# Mutating a nanobody against a DUF1801 domain-containing protein

Our target is a DUF1801 domain-containing protein from a Nanoarchaeales archaeon.

Target sequence: MKHTKFENLDVKREYYKFPKKMQTKMLELREIIFEVANNNKNIGKISETLKWGEPTYQANQSKTGSPIKINYKQEMGTNFSMYVMSSTDLIETFKKNYPKTFYYTGTREVIINSNKKIPRKEIYHCIELALTYKFKETSKKKK

Starting nanobody, numbered sequentially: EVQLVESGGGLVQAGGSLRLSCVASGIDVRRSLLAWYRQPPGNERDWVATIDPFGTSYADSVKGRFTVSRDNAKNTLYLQMNSLEPEDTATYYCWDRKNKIWGQGTLVTVSS

Every structure and binding effect here is a computed prediction, not an experimental measurement.

## Trial 1: R97Y

We begin with R97Y in the binder's CDR3. Arg97 rests against the target's Met76 and Ile111, hydrogen-bonds to Ser81 and Thr105, and forms a salt bridge with Glu109.

Against the target, this form is predicted to perform worse than the parent sequence, our best design so far. Tyrosine keeps only the Met76 contact, and losing the charge that complements Glu109 probably hurts.

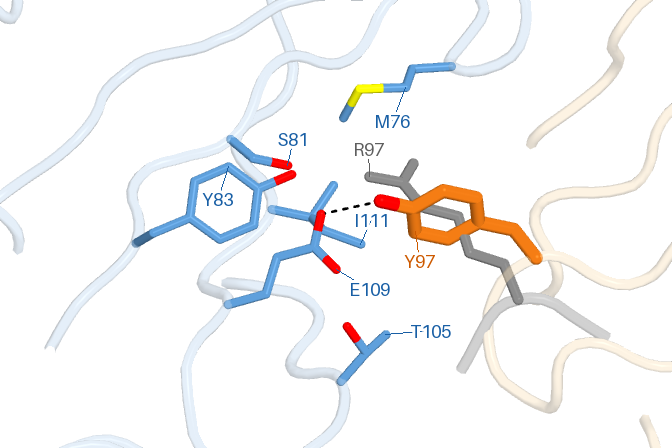
R97Y near the target's Met76 and Glu109, with the old side chain gray, the new one orange and target residues blue. Here and below, any dashes link polar atoms that lie close in one sampled model; the description keeps to bonds found in a majority of the models.

## Trial 2: L33K

Now consider L33K in CDR1, where leucine lies against the target's Tyr103 and Ile111.

With lysine in place, the modelled engagement is far worse, and no reliable pose emerges. A charge is probably unwelcome against these largely nonpolar side chains.

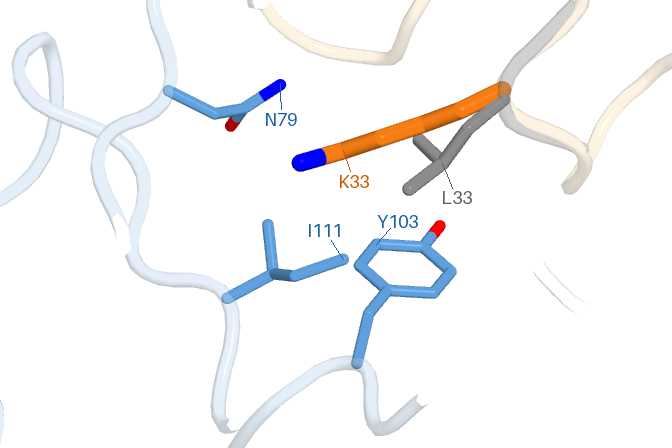
L33K, overlaid on the parent's pose, near the target's Tyr103 and Ile111.

## Trial 3: R97F

R97F returns us to the arginine that pairs with the target's Glu109.

With phenylalanine introduced, predicted affinity falls. The ring retains only Met76, and contacts around the target's Tyr103 reshuffle. Like tyrosine, it apparently cannot replace arginine's charge and reach.

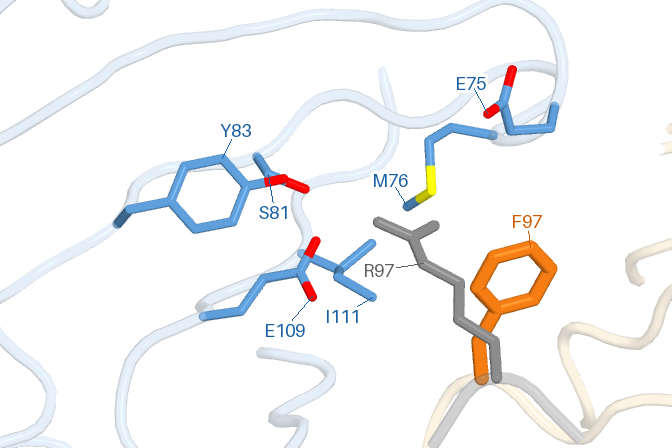
R97F beside the target's Met76, Glu109 and Ile111.

## Trial 4: L33V

L33V shortens the leucine that touches the target's Tyr103 and Ile111.

When you put valine here, predicted affinity drops sharply, and the binder's placement becomes uncertain. Being hydrophobic seems insufficient; leucine's length and shape probably matter too.

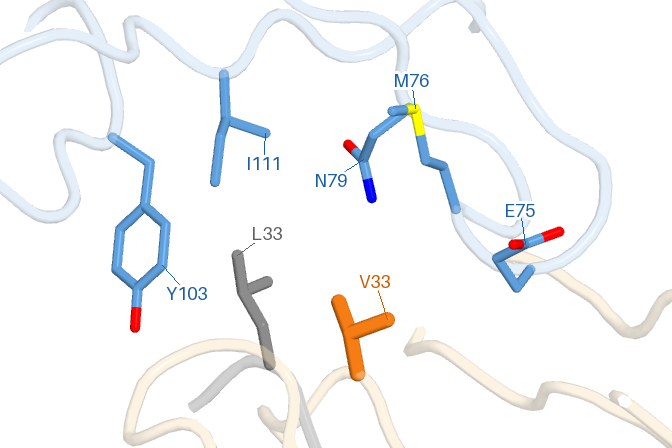
L33V near the target's Tyr103 and Ile111.

## Trial 5: P53Q

In CDR2, P53Q replaces a proline that only grazes the target's Tyr103.

The computed binding is about the same. Glutamine finds no lasting partner, while the binder's Asp52 gains contacts with the target's Thr78 and the binder's Phe54 leaves Tyr103. These shifts may offset each other, and we keep proline.

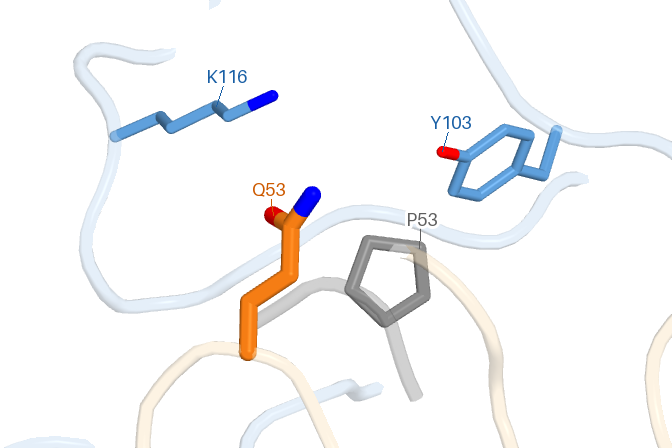
P53Q with the target's Tyr103 and Lys116.

## Trial 6: F54T

Next door, F54T removes a CDR2 ring that leans on the target's Tyr103, Asn113 and Lys116.

Adding this mutation should make binding tighter, according to the prediction, so it enters the parent sequence. Threonine hydrogen-bonds to the target's Thr78, Asn113 and Asn115, and the binder's Asp52 also bonds to Thr78. A small hydroxyl-bearing residue seems to suit this polar patch better than a ring.

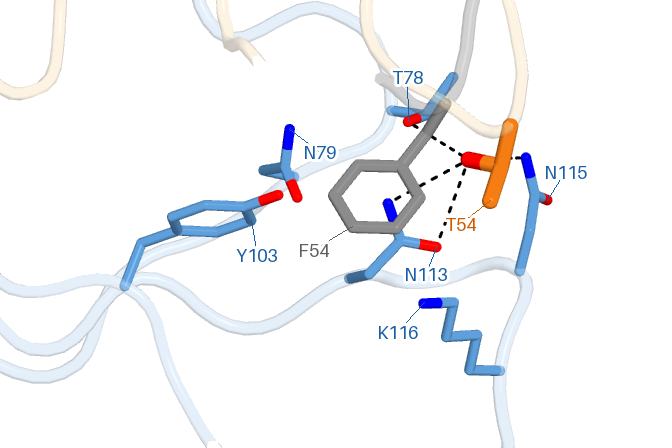
F54T among the target's Thr78, Asn113 and Asn115.

## Trial 7: D52H and G55Y

Here CDR2 takes both D52H and G55Y. Asp52 hydrogen-bonds to the target's Thr78 and Asn79, while Gly55 just brushes Thr78.

This form is predicted to perform far worse than the parent sequence, with no dependable pose. The larger side chains may crowd the loop and disrupt its hydrogen bonds, but we cannot apportion the blame.

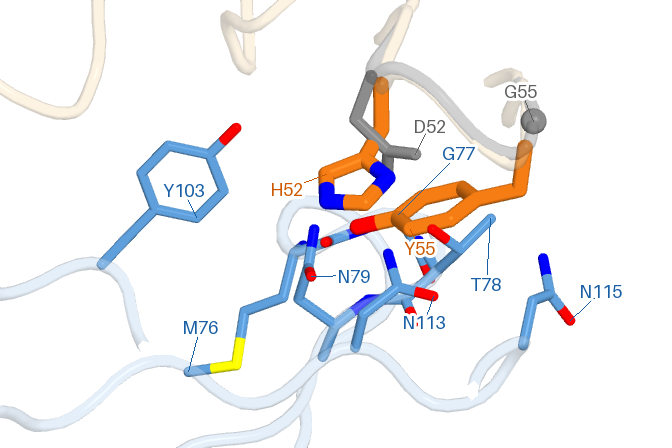
D52H and G55Y, overlaid on the parent's pose, near the target's Thr78 and Asn79.

## Trial 8: R31N

R31N changes a CDR1 residue that hydrogen-bonds through its backbone to the target's Tyr103.

With asparagine in place, the target is predicted to be engaged better, and we carry R31N forward. The backbone bond persists, while the binder's Asp52 loses its bond to the backbone of the target's Thr78. The contacts do not explain the gain.

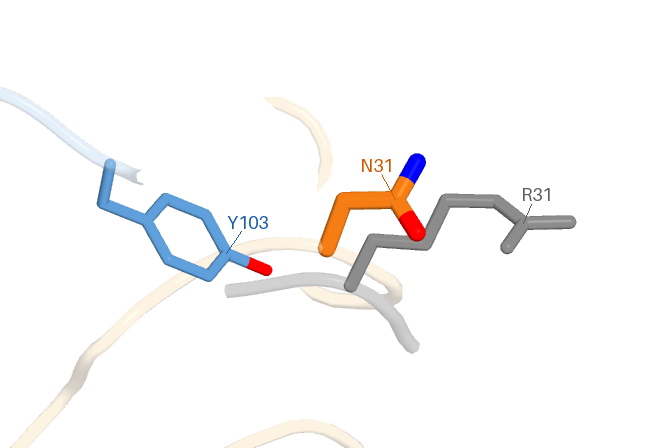
R31N beside the target's Tyr103.

## Trial 9: T54L

T54L replaces the threonine that hydrogen-bonds to the target's Thr78, Asn113 and Asn115.

With leucine introduced, computed affinity falls steeply. It touches the target's Asn113 and Lys116, as phenylalanine did, but the hydrogen bonds disappear. Nonpolar contact seems a poor substitute for them.

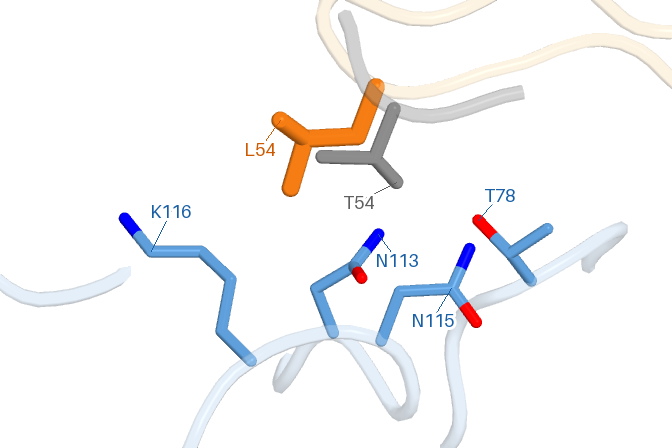
T54L near the target's Asn113, Asn115 and Lys116.

## Trial 10: R97N and K100N

R97N and K100N remove positive charges from CDR3. Arg97 pairs with the target's Glu109, and Lys100 rests against its Thr105.

When you put both into the binder, predicted affinity plunges and no trustworthy pose remains. Losing the salt bridge would fit the earlier trials at position 97, though K100N may contribute too.

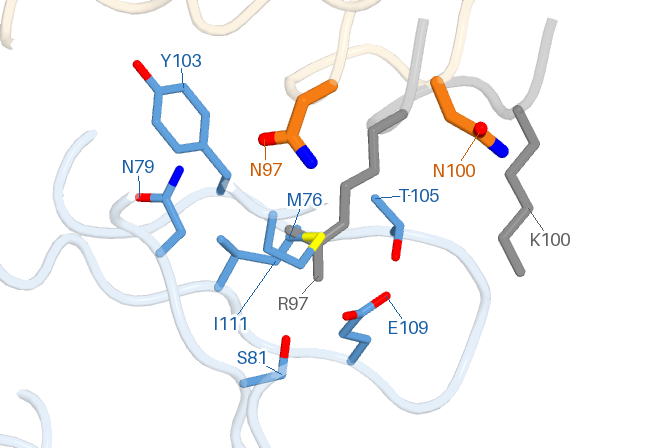
R97N and K100N near the target's Thr105 and Glu109.

## Trial 11: N31S and L33F

Now we pair N31S with L33F in CDR1. Asn31 makes the backbone bond to the target's Tyr103, and Leu33 contacts Tyr103 and Ile111.

The predicted change is a large decrease in binding. Phenylalanine keeps leucine's partners, but serine holds no stable contact. The binder's Asp52 and Thr54 lose hydrogen bonds, although Thr54 gains one to the target's Asn79. The bulkier ring may displace CDR2, but neither mutation is isolated.

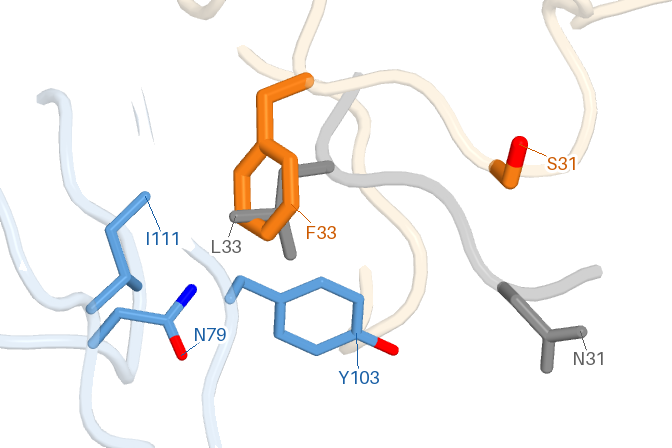
N31S and L33F near the target's Tyr103 and Ile111.

## Trial 12: L33F and K98R

This trial combines L33F, again facing the target's Tyr103 and Ile111, with K98R in CDR3. The backbone of Lys98 hydrogen-bonds to the target's Thr105.

Adding this pair is expected to weaken binding. Phenylalanine retains its partners and Arg98 simply leans on Thr105, while the binder's Asn31, Asp52 and Thr54 each give up hydrogen bonding. Similar CDR2 shifts in both L33F trials cast suspicion on the ring, without proving it responsible.

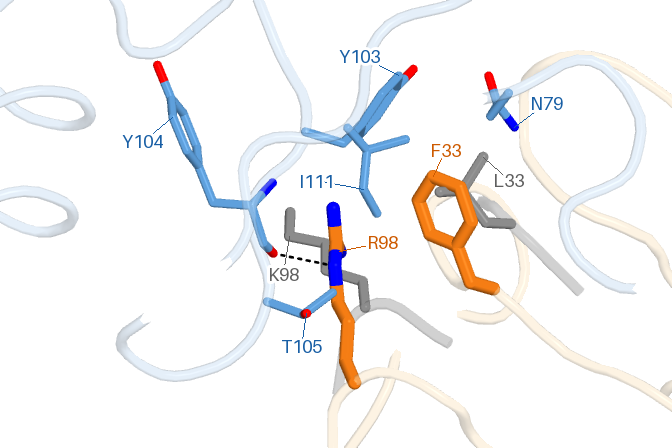
L33F and K98R with the target's Tyr103, Thr105 and Ile111.

## Trial 13: S32A

S32A removes a hydroxyl from a CDR1 residue with no persistent target contact.

This form is predicted to perform on a par with the parent sequence. Alanine makes no lasting contact either, so the hydroxyl appears dispensable. Serine stays.

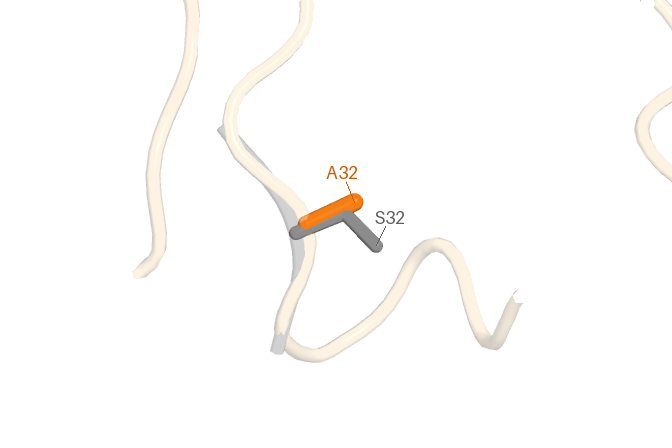
S32A, with no target residue close enough to draw.

## Trial 14: T56I and K98P

Consider T56I in CDR2 together with K98P in CDR3. Thr56 only skims the target's Thr78, and Lys98 has its backbone bond to Thr105.

With both in place, modelled engagement is far better, and both join the parent sequence. Pro98 trades the Thr105 bond for contact with the target's Tyr103, while Ile56 finds no regular partner. The binder's Asp52 gains a hydrogen bond to the target's Asn113, and the binder's Arg97 loses its bond to Ser81. Proline may stiffen CDR3 against the aromatic ring, but the credit belongs to the pair.

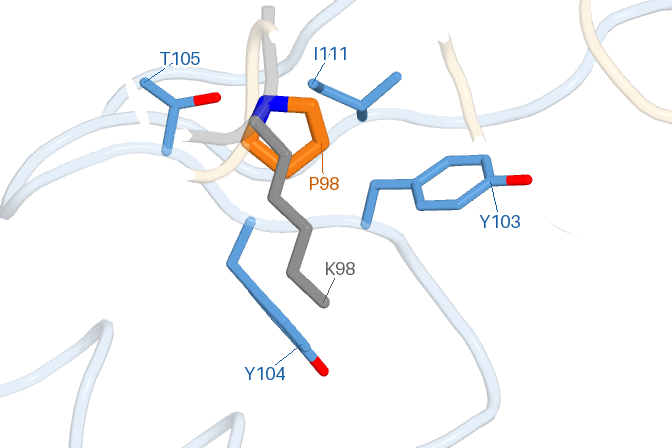
K98P beside the target's Tyr103 and Thr105.

## Trial 15: D52N

D52N neutralizes the CDR2 aspartate that now hydrogen-bonds to the target's Thr78, Asn79 and Asn113.

With asparagine introduced, predicted affinity falls sharply. Asn52 keeps Thr78 and Asn79 but loses Asn113, and the binder's Arg97 exchanges its bond to the target's Thr105 for one to Ser81. A carboxylate, which accepts hydrogen bonds on both oxygens, probably serves this cluster of donors better than an amide.

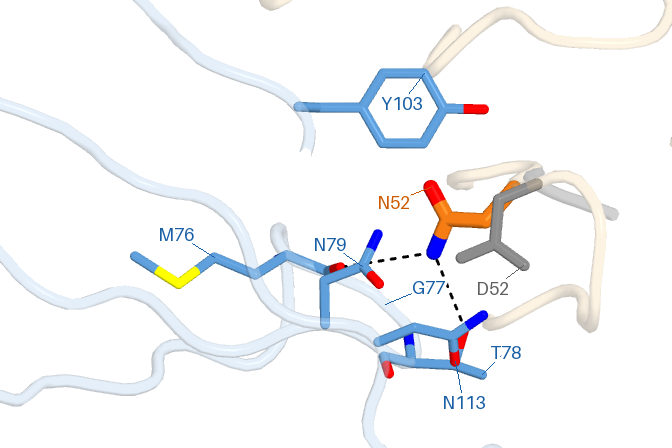
D52N among the target's Thr78, Asn79 and Asn113.

## Trial 16: G55A

G55A adds a methyl group where CDR2 lightly touches the target's Thr78.

When you put alanine here, computed affinity holds. It grazes the target's Thr78 and Asn115. The binder's Asp52 and Thr54 lose their bonds to Thr78, while its Thr50 gains contact with the target's Met76. There seems to be room for a methyl but no net benefit, so glycine stays.

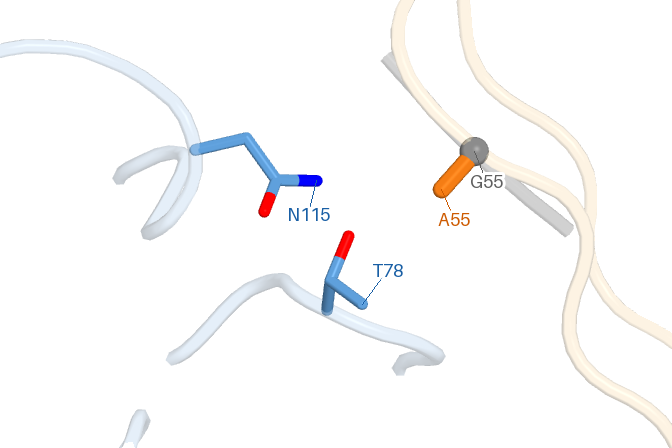
G55A near the target's Thr78 and Asn115.

## Trial 17: T54F and R97Y

Here we combine T54F and R97Y. Thr54 bonds to the target's Thr78, Asn113 and Asn115, and Arg97 makes the salt bridge to Glu109.

The prediction is a steep decrease in binding. Phe54 touches Asn113 and Lys116 and keeps a backbone bond to Asn115, but has no hydroxyl. Tyr97 contacts the target's Met76 and Ile111 and hydrogen-bonds to Glu109 without a charge. Each residue was disfavored separately, so both probably contribute.

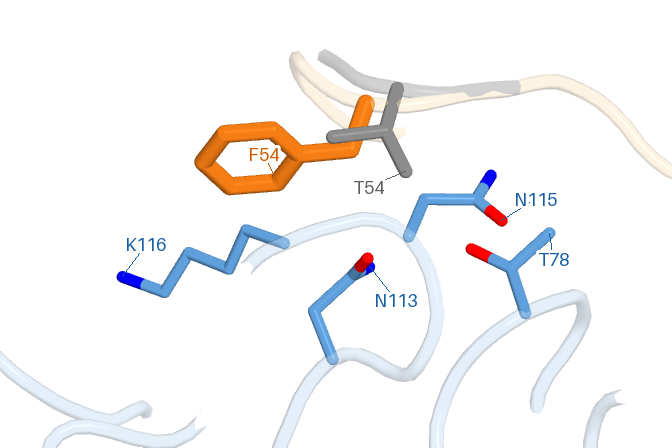
T54F near the target's Asn113, Asn115 and Lys116.

## Trial 18: T50K

T50K alters a CDR2 threonine that hydrogen-bonds to the backbone of the target's Glu75 and sits against Gly77.

Adding lysine should make binding far weaker in the model, which yields no convincing pose. A long, charged side chain probably cannot fit so near the target's backbone.

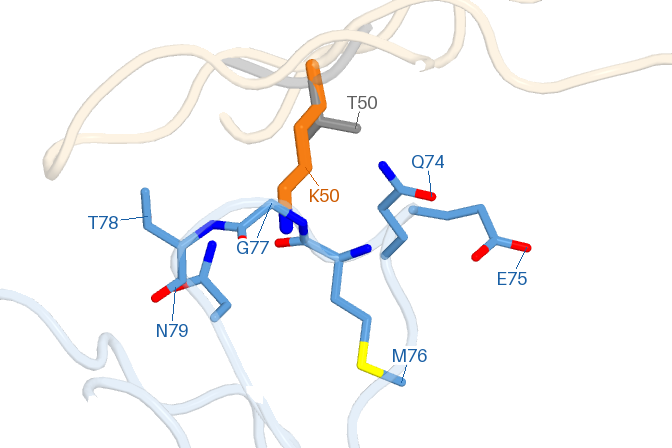
T50K, overlaid on the parent's pose, near the target's Glu75 and Gly77.

## What this target wants

The best design carries R31N, F54T, T56I and K98P. It is predicted to bind far better than the starting nanobody, with a confidently modelled interface.

Final sequence: EVQLVESGGGLVQAGGSLRLSCVASGIDVRNSLLAWYRQPPGNERDWVATIDPTGISYADSVKGRFTVSRDNAKNTLYLQMNSLEPEDTATYYCWDRPNKIWGQGTLVTVSS

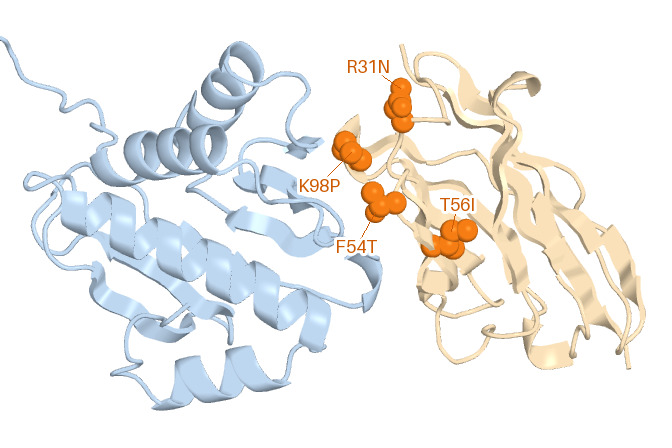
The final complex, with the target pale blue, the binder pale orange and side chains changed from the start as orange spheres.

In CDR2, the predictions favor compact polar residues. Asp52 and Thr54 share the target's Thr78, Asn79, Asn113 and Asn115 between them, while Thr50 meets the backbone of its Glu75.

Against the target's Tyr103 and Ile111, they favor leucine at binder position 33. Nearby, Asn31 supplies a backbone bond to Tyr103, and Pro98 adds nonpolar contact, though its benefit appears only together with Ile56. Position 97 does best with arginine, which lies along the target's Met76 and Ile111 and pairs with Glu109. The binder's framework Trp47, never varied, covers the target's Gln74 and Glu75.

Binder positions 32, 53 and 55 tolerate the modest single changes tried. The predictions argue against lysine at 33 or 50, valine and possibly phenylalanine at 33, neutralizing Asp52 or Arg97, and large hydrophobic residues at 54.